The binder covers a helical surface on the valyl-tRNA synthetase tRNA-binding arm domain-containing protein from Oceanospirillaceae, a patch that mixes greasy side chains with charged ones of both signs. The binder is a nanobody, and each chain is numbered sequentially from its first residue.

Target: MEVDIRMPELKDKGQEIARIHEEVARLEDEIHRISNKLNNEGFISRVPAAMIEKEQKKRSAFLKKQEKLKEMLTTISG
Starting design: QVQLVESGGGLVQPGRSLRLSCAASGYDISTKSIAWYRQAPGKQRELVASIYSGGSTFYADSVKGRFTISRDNGKNTVYLQMNSLKPEDTAVYYCNVHPPKYWGQGTQVTVSS

Backbone model:
Amino acid sequence: MEVDIRMPELKDKGQEIARIHEEVARLEDEIHRISNKLNNEGFISRVPAAMIEKEQKKRSAFLKKQEKLKEMLTTISG
Amino acid sequence: QVQLVESGGGLVQPGRSLRLSCAASGYDISTKSIAWYRQAPGKQRELVASIYSGGSTFYADSVKGRFTISRDNGKNTVYLQMNSLKPEDTAVYYCNVHPPKYWGQGTQVTVSS
């Protein structure tokens, strides 16, 4: 199954770029919140190691998704 | 209460430079993504440039190489340095944060001979 990566029109392309940017920004906020949690000594000292690992995996998944979206921004704008 | 205030717009001749500022209050920009958008009369608002908290940036093709986004966390301010201005850059420029989404009031940039 092929995915159409062509932008339909220039004005629609601009809207898609903005939408992708907004998702990158949203993910940045989520990653920052998780990072703050993981850097908080009170949180780290009172929660189980399994929960710390769950937060770390969640952050890694968000970073990977964000990186892919940044690549899409470069591809679409180029 | 979050407030974004843009400044630095004006009327300039083609080929000149302007520096826009977006001063934030009630919001710490050092950990956030900030973007500049612009909207010309009769056109849709378009993304011009963005800076993410990790320092990476994005520029629309129409401004790449001419515009530079930067931040000064000490002043809680984001800048857009606009060089080699063209009539096509004429627009109201808006500072934006997301999430949650908040917009400044805009600053007019007019490039005309």
């Amino acid at each position: 199954m092929e995915v159409d990566i062509r932008m339909p029109e220039l004005k629609d392309k601009g809207q898609e770029i903005a939408r992708i940017h907004e998702e990158v920004a949203r993910l940045e906020d989520e990653i920052h919140r998780i990072s703050n949690k993981l850097n908080n000594e009170g949180f780290i000292s009172r929660v189980p190691a399994a929960m710390i690992e769950k937060e770390q995996k969640k952050r890694s998944a968000f970073l990977k998704k964000q990186e892919k979206l940044k690549e899409m921004l470069t591809t679409i704008s180029g | 209460q979050v407030q974004l205030v843009e400044s630095g717009g004006g009327l300039v001749q083609p080929g000149r430079s302007l520096r826009l500022s977006c001063a934030a209050s009630g919001y710490d920009i050092s950990t956030k993504s900030i973007a500049w958008y612009r909207q010309a009369p009769g056109k849709q608002r378009e993304l011009v440039a963005s800076i993410y908290s990790g320092g990476s940036t994005f520029y629309a093709d129409s401004v790449k190489g001419r515009f530079t986004i930067s931040r000064d966390n000490g002043k809680n301010t984001v800048y857009l340095q606009m060089n080699s201005l063209k009539p096509e850059d004429t627009a109201v420029y808006y500072c934006n944060v997301h999430p949650p989404k908040y917009w400044g009031q805009g600053t007019q940039v007019t490039v005309s001979s």

Everything said here about binding, structures and outcomes alike, comes from computed predictions, not from measurement.

On the target, I17, H21, V24, A25, E28 and H32 lie along one helical stretch, with the charged E22, R26 and D29 among them; K70, L73 and S77 come from another. On the binder, F58 meets I17, L73 and S77, Y52 meets H21 and V24, and K32 forms a salt bridge with D29. Each candidate below alters the working design, and replaces it only if predicted to be better.

What happens when S50L and G54D in CDR2 are combined with K101R in CDR3? S50 only grazes target H21, the backbone of G54 hydrogen-bonds to E28, and K101 forms a salt bridge with E22.

Result: The candidate is predicted to be strongly damaging, and the working design stays. The model gives no reliable placement for the new side chains. One likely problem is that D54 brings negative charge towards E28, which is also negative.

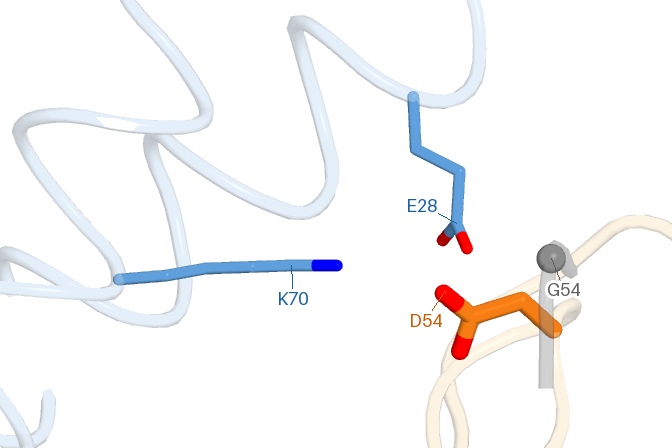
Close-up of G54D, with the old side chain gray, the new one orange and target residues E28 and K70 blue. These views use one predicted model apiece and draw its polar contacts as dashes; the description keeps to bonds found in a majority of the models.

Can CDR2 take S50V while CDR3 takes P99S? S50 has its slight contact with H21, and P99 rests against R26 and D29.

Result: The candidate is far inferior by the score. V50 now sits against H21, but S99 keeps only a faint touch on D29. Elsewhere, K32 loses its salt bridge with D29, and S53 and S56 lose hydrogen bonds to E28 and K70. The smaller, polar S99 probably covers R26 and D29 less well, though the pair of substitutions cannot be separated.

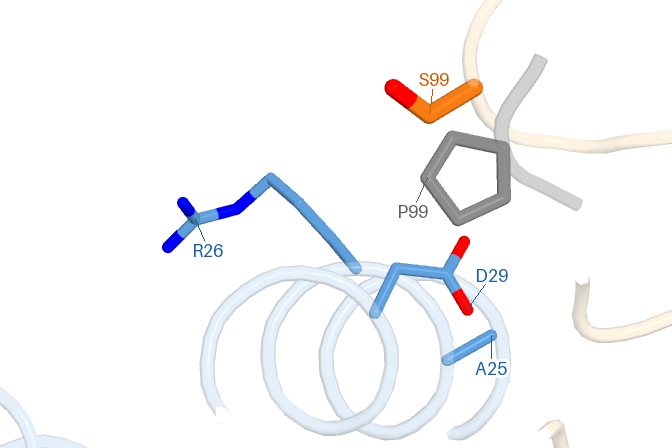
Close-up of P99S with target residues A25, R26 and D29.

Could an aromatic ring serve at position 56? This candidate joins S56W in CDR2 to K101L in CDR3. S56 hydrogen-bonds to K70, and K101 pairs with E22.

Result: The predicted effect is close to neutral, so the working design is kept. W56 lies against K70 and L73, while L101 has no steady target contact. The broad contact of W56 may roughly offset the lost salt bridge.

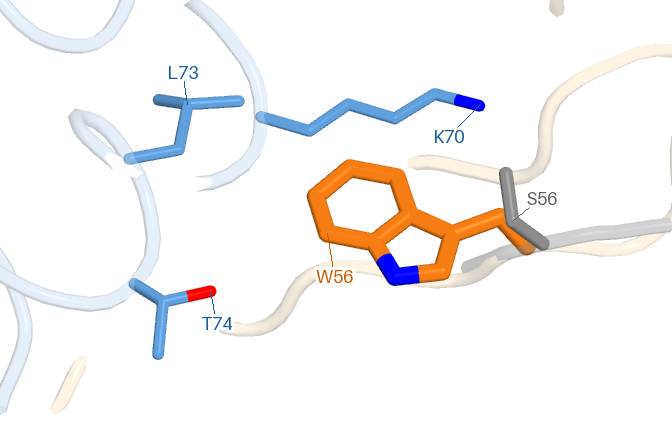
Close-up of S56W with target residues K70, L73 and T74.

What do two small changes in CDR1, S33T and I34V, do? S33 sits against A25, and I34 has no steady contact with the target.

Result: The candidate is predicted to impair binding, and is not adopted. Yet T33 keeps A25 and adds a hydrogen bond to E28, while V34 still touches nothing steadily. The contacts do not explain the loss.

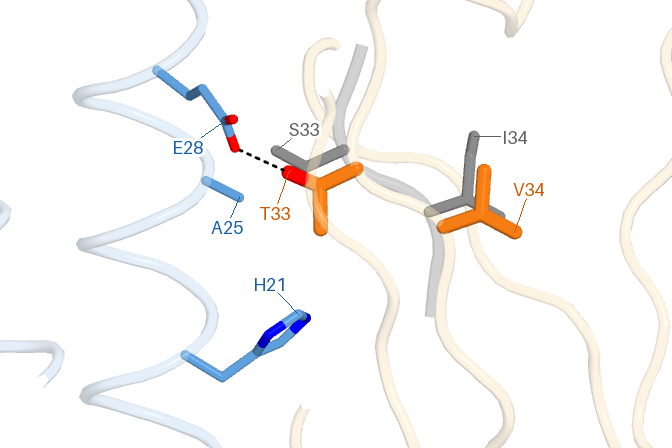
Close-up of S33T and I34V with target residues H21, A25 and E28.

Do K32Q and A35V, also in CDR1, suit the target? K32 holds D29 through a salt bridge, and A35 lies against H21.

Result: By the score, this candidate is inferior by a wide margin. No dependable pose emerges for either new residue. Q32 carries no charge, so it cannot replace the salt bridge to D29; whether V35 also does harm remains open.

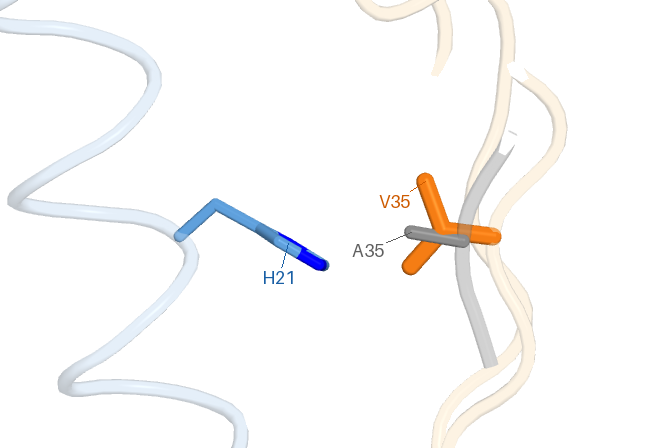
Close-up of A35V with target residue H21.

How does the interface respond to T31Y in CDR1 with H98Q in CDR3? T31 rests on H32. H98 sits against E22 and its side chain hydrogen-bonds to that residue's backbone.

Result: Binding is predicted to be impaired, and neither substitution is kept. Y31 still meets H32, and Q98 hydrogen-bonds to E22 and contacts A25. However, K32 loses its salt bridge with D29 and P99 its contact with R26, and the lost charge pairing may outweigh what Q98 offers.

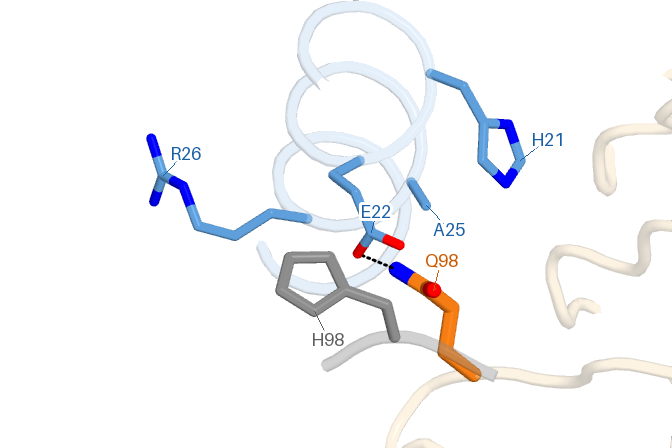
Close-up of H98Q with target residues H21, E22, A25 and R26.

What follows from T31E, F58T and P99I together? T31 touches H32, F58 in CDR2 covers I17, L73 and S77, and P99 meets R26 and D29.

Result: The predicted effect is strongly negative. The new side chains cannot be placed with confidence. T58 is smaller and more polar than phenylalanine, so it probably covers I17 and L73 poorly.

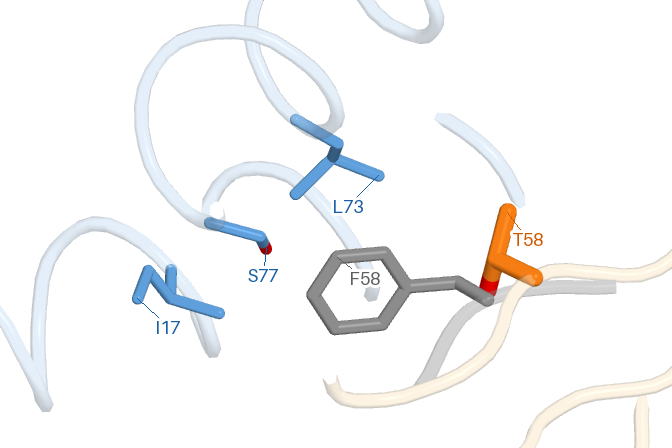
Close-up of F58T with target residues I17, L73 and S77.

Would K32G, S50H and F58G be accepted as a set? K32 pairs with D29, S50 grazes H21, and F58 covers I17, L73 and S77.

Result: This set is predicted to be severely damaging, again without a trustworthy pose. Glycine has no side chain to supply either the charge of K32 or the greasy surface of F58, a likely reason for the drop.

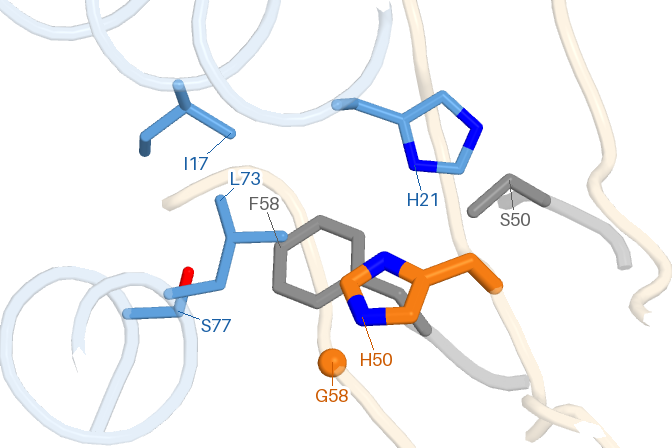
Close-up of F58G and S50H with target residues I17, H21, L73 and S77.

Can CDR2 do without its tyrosine at 52 if position 56 turns acidic, as in Y52V with S56E? Y52 hydrogen-bonds to H21 and also lies against V24, while S56 hydrogen-bonds to K70.

Result: The candidate is far inferior by the score, and its new contacts cannot be read reliably. V52 is smaller and cannot hydrogen-bond through its side chain, so the link to H21 is probably lost. The part played by E56 is unresolved.

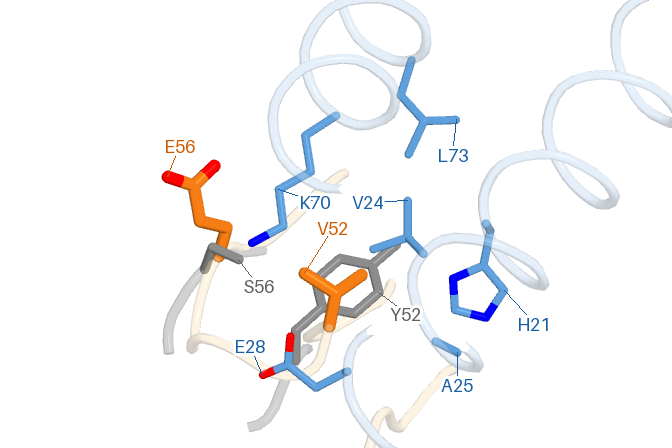
Close-up of Y52V and S56E, laid onto the earlier design's pose, with target residues H21, V24, A25, E28, K70 and L73.

What do S50A and Y59F, both in CDR2, change? S50 only grazes H21, and Y59 has no steady target contact.

Result: The pair is predicted to be advantageous, so A50 and F59 enter the working design. A50 touches H21 as lightly as before, and F59 just reaches S77. Such slight contacts hardly account for the gain, and the two substitutions are not tested apart.

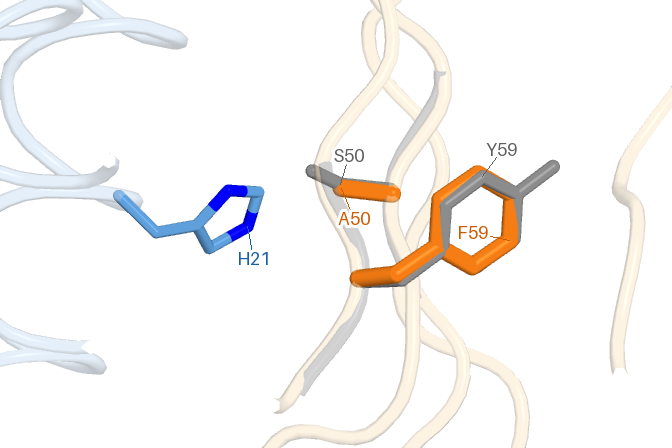
Close-up of S50A and Y59F with target residue H21.

Does a larger ring help at position 52, in Y52W with S53V? In the working design Y52 hydrogen-bonds to H21 and also contacts V24, A25 and E28; S53 hydrogen-bonds to E28.

Result: Binding is predicted to be greatly impaired, and no clear pose is found. V53 has no polar side-chain group with which to keep the bond to E28, one plausible cause; W52 may contribute too.

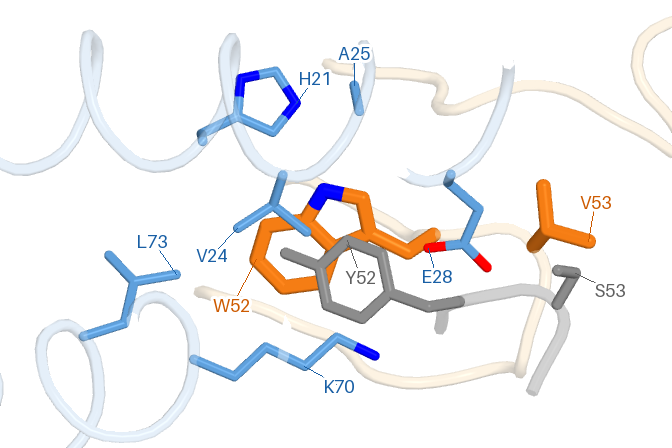
Close-up of Y52W and S53V with target residues H21, V24, A25, E28, K70 and L73.

What if both CDR2 rings are exchanged, by Y52M and F58H? Y52 has the contacts just described, and F58 covers I17, L73 and S77.

Result: The predicted effect is strongly negative, and the placement of M52 and H58 is uncertain. Histidine is more polar than phenylalanine, so it likely suits I17 and L73 less well.

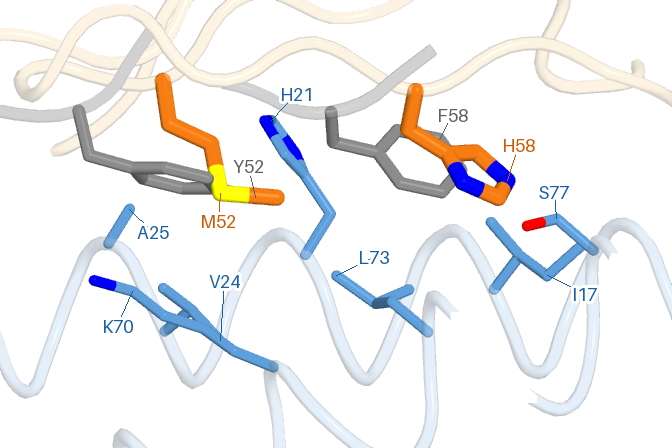
Close-up of Y52M and F58H with target residues I17, H21, V24, A25, K70, L73 and S77.

How do T31N, S56D and P99V work together? T31 touches H32, S56 hydrogen-bonds to K70, and P99 rests on R26 and D29.

Result: The candidate is superior by the score, and all three substitutions are carried forward. D56 forms a salt bridge with K70, although the like-charged E67 is close. V99 keeps R26 and D29, and N31 lightly touches E28 and H32. S33 gains hydrogen bonds to E28 and S53 one to H32, while K101 loses its salt bridge with E22. The new charge pairing at K70 may help, but no single substitution can take the credit.

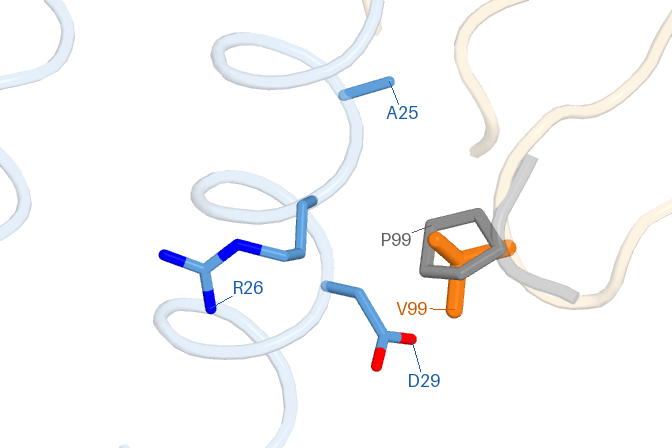
Close-up of P99V with target residues A25, R26 and D29.

Can the working design take S53K, D56Y and H98N? S53 hydrogen-bonds to E28 and H32, D56 pairs with K70, and H98 sits against E22 and A25.

Result: This candidate is predicted to be highly damaging. K53 keeps only its E28 contacts. Y56 lies on K70 and hydrogen-bonds to its backbone, and N98 keeps E22 and A25. Tyrosine has no negative charge to offer K70, so the lost salt bridge may matter.

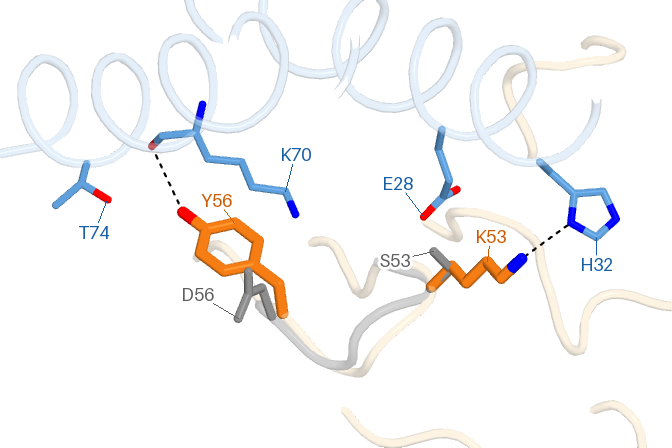
Close-up of S53K and D56Y with target residues E28, H32, K70 and T74.

How much hangs on single hydroxyl groups? A35S and F58Y each add one, and Y52F removes one. A35 lies against H21, Y52 hydrogen-bonds to H21 and contacts V24 and K70, and F58 covers I17, L73 and S77.

Result: The score falls far below that of the working design, and no firm pose is available. F52 cannot make the side-chain hydrogen bond to H21, a probable part of the cost.

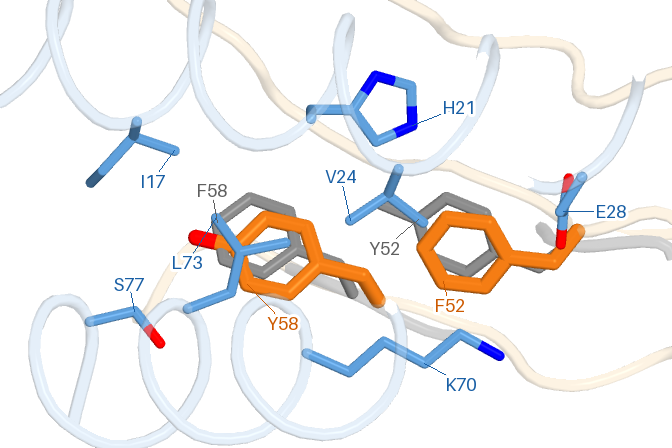
Close-up of Y52F and F58Y with target residues I17, H21, V24, E28, K70, L73 and S77.

Is S33I acceptable in CDR1 alongside D56Q in CDR2? S33 hydrogen-bonds to E28 through both backbone and side chain, and D56 pairs with K70.

Result: Binding is predicted to be much impaired, with the new contacts unresolved. Q56 is uncharged and cannot keep the salt bridge with K70, which may explain part of the loss.

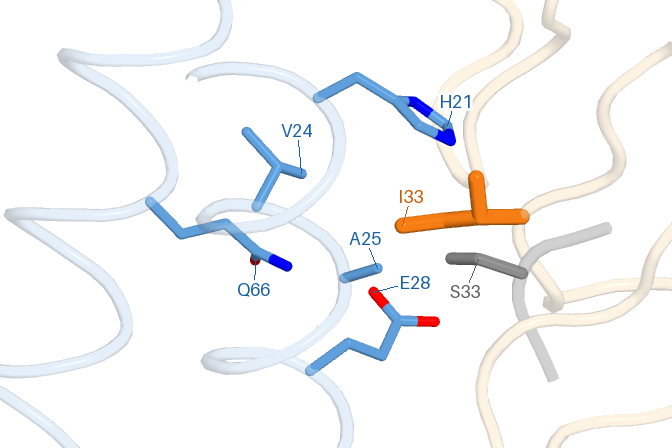
Close-up of S33I with target residues H21, V24, A25, E28 and Q66.

What do A50S, which restores the original serine, and S53D do in CDR2? A50 grazes H21, while S53 hydrogen-bonds to E28 and H32.

Result: The candidate is predicted to improve binding, and both substitutions are adopted. S50 touches H21 as lightly as A50 did. D53 hydrogen-bonds to H32 and keeps its backbone bond to E28, and D56 now also lies against K70. An acidic side chain may suit H32, which can carry positive charge.

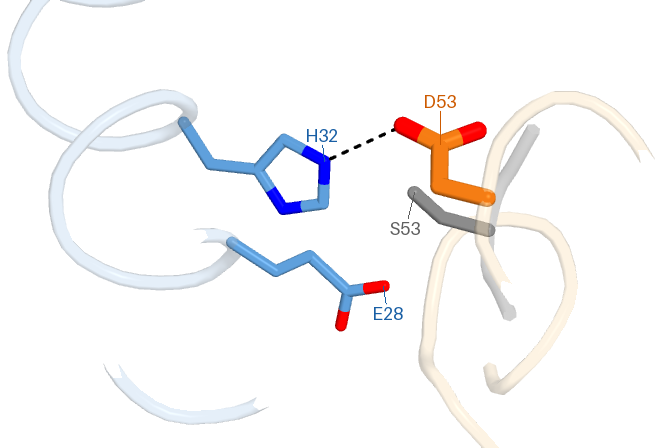
Close-up of S53D with target residues E28 and H32.

This last candidate is the best design overall, and is predicted to be far superior to the starting one. It differs from the start by T31N, S53D, S56D, Y59F and P99V.

Final design: QVQLVESGGGLVQPGRSLRLSCAASGYDISNKSIAWYRQAPGKQRELVASIYDGGDTFFADSVKGRFTISRDNGKNTVYLQMNSLKPEDTAVYYCNVHVPKYWGQGTQVTVSS

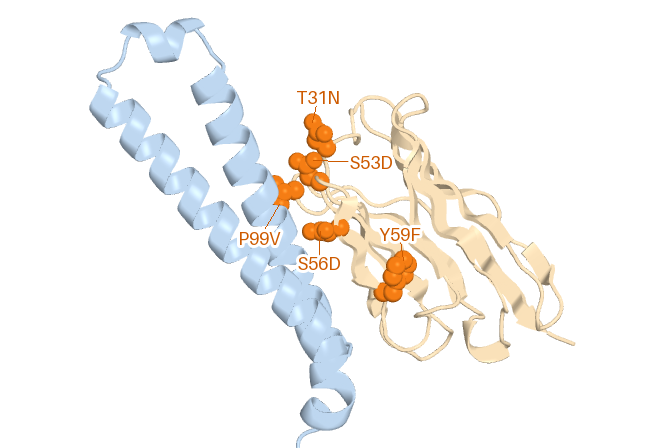
The whole final complex, with the target pale blue, the binder pale orange and the side chains that differ from the start shown as orange spheres.

What does this target want from a binder? The predictions favor a greasy aromatic at 58 to cover I17 and L73: threonine, glycine, histidine and tyrosine all appear in strongly damaging sets. They also favor tyrosine at 52, where valine, tryptophan, methionine and phenylalanine fare no better. Because every one of these candidates carries other substitutions, the evidence is consistent but not isolated.

Charge needs matching to place. Lysine at 32 suits D29, and aspartate at 56 suits K70. Aspartate at 53 is favored near H32, but aspartate at 54, near E28, appears only in a damaging set. The salt bridge from K101 to E22 seems dispensable, since the design improves even when it is lost.

Elsewhere, size and polarity count. Small residues fit at 50, where serine and alanine both appear in favored designs, while leucine, valine and histidine appear only in damaging ones. Serine at 33 and alanine at 35 are best left alone, as is histidine at 98. At 99, valine keeps the contact with R26 and D29, whereas serine nearly loses it. What to avoid, then, is polar or missing side chains over I17 and L73, bulk at 50, and the loss of charges that pair with D29 and K70.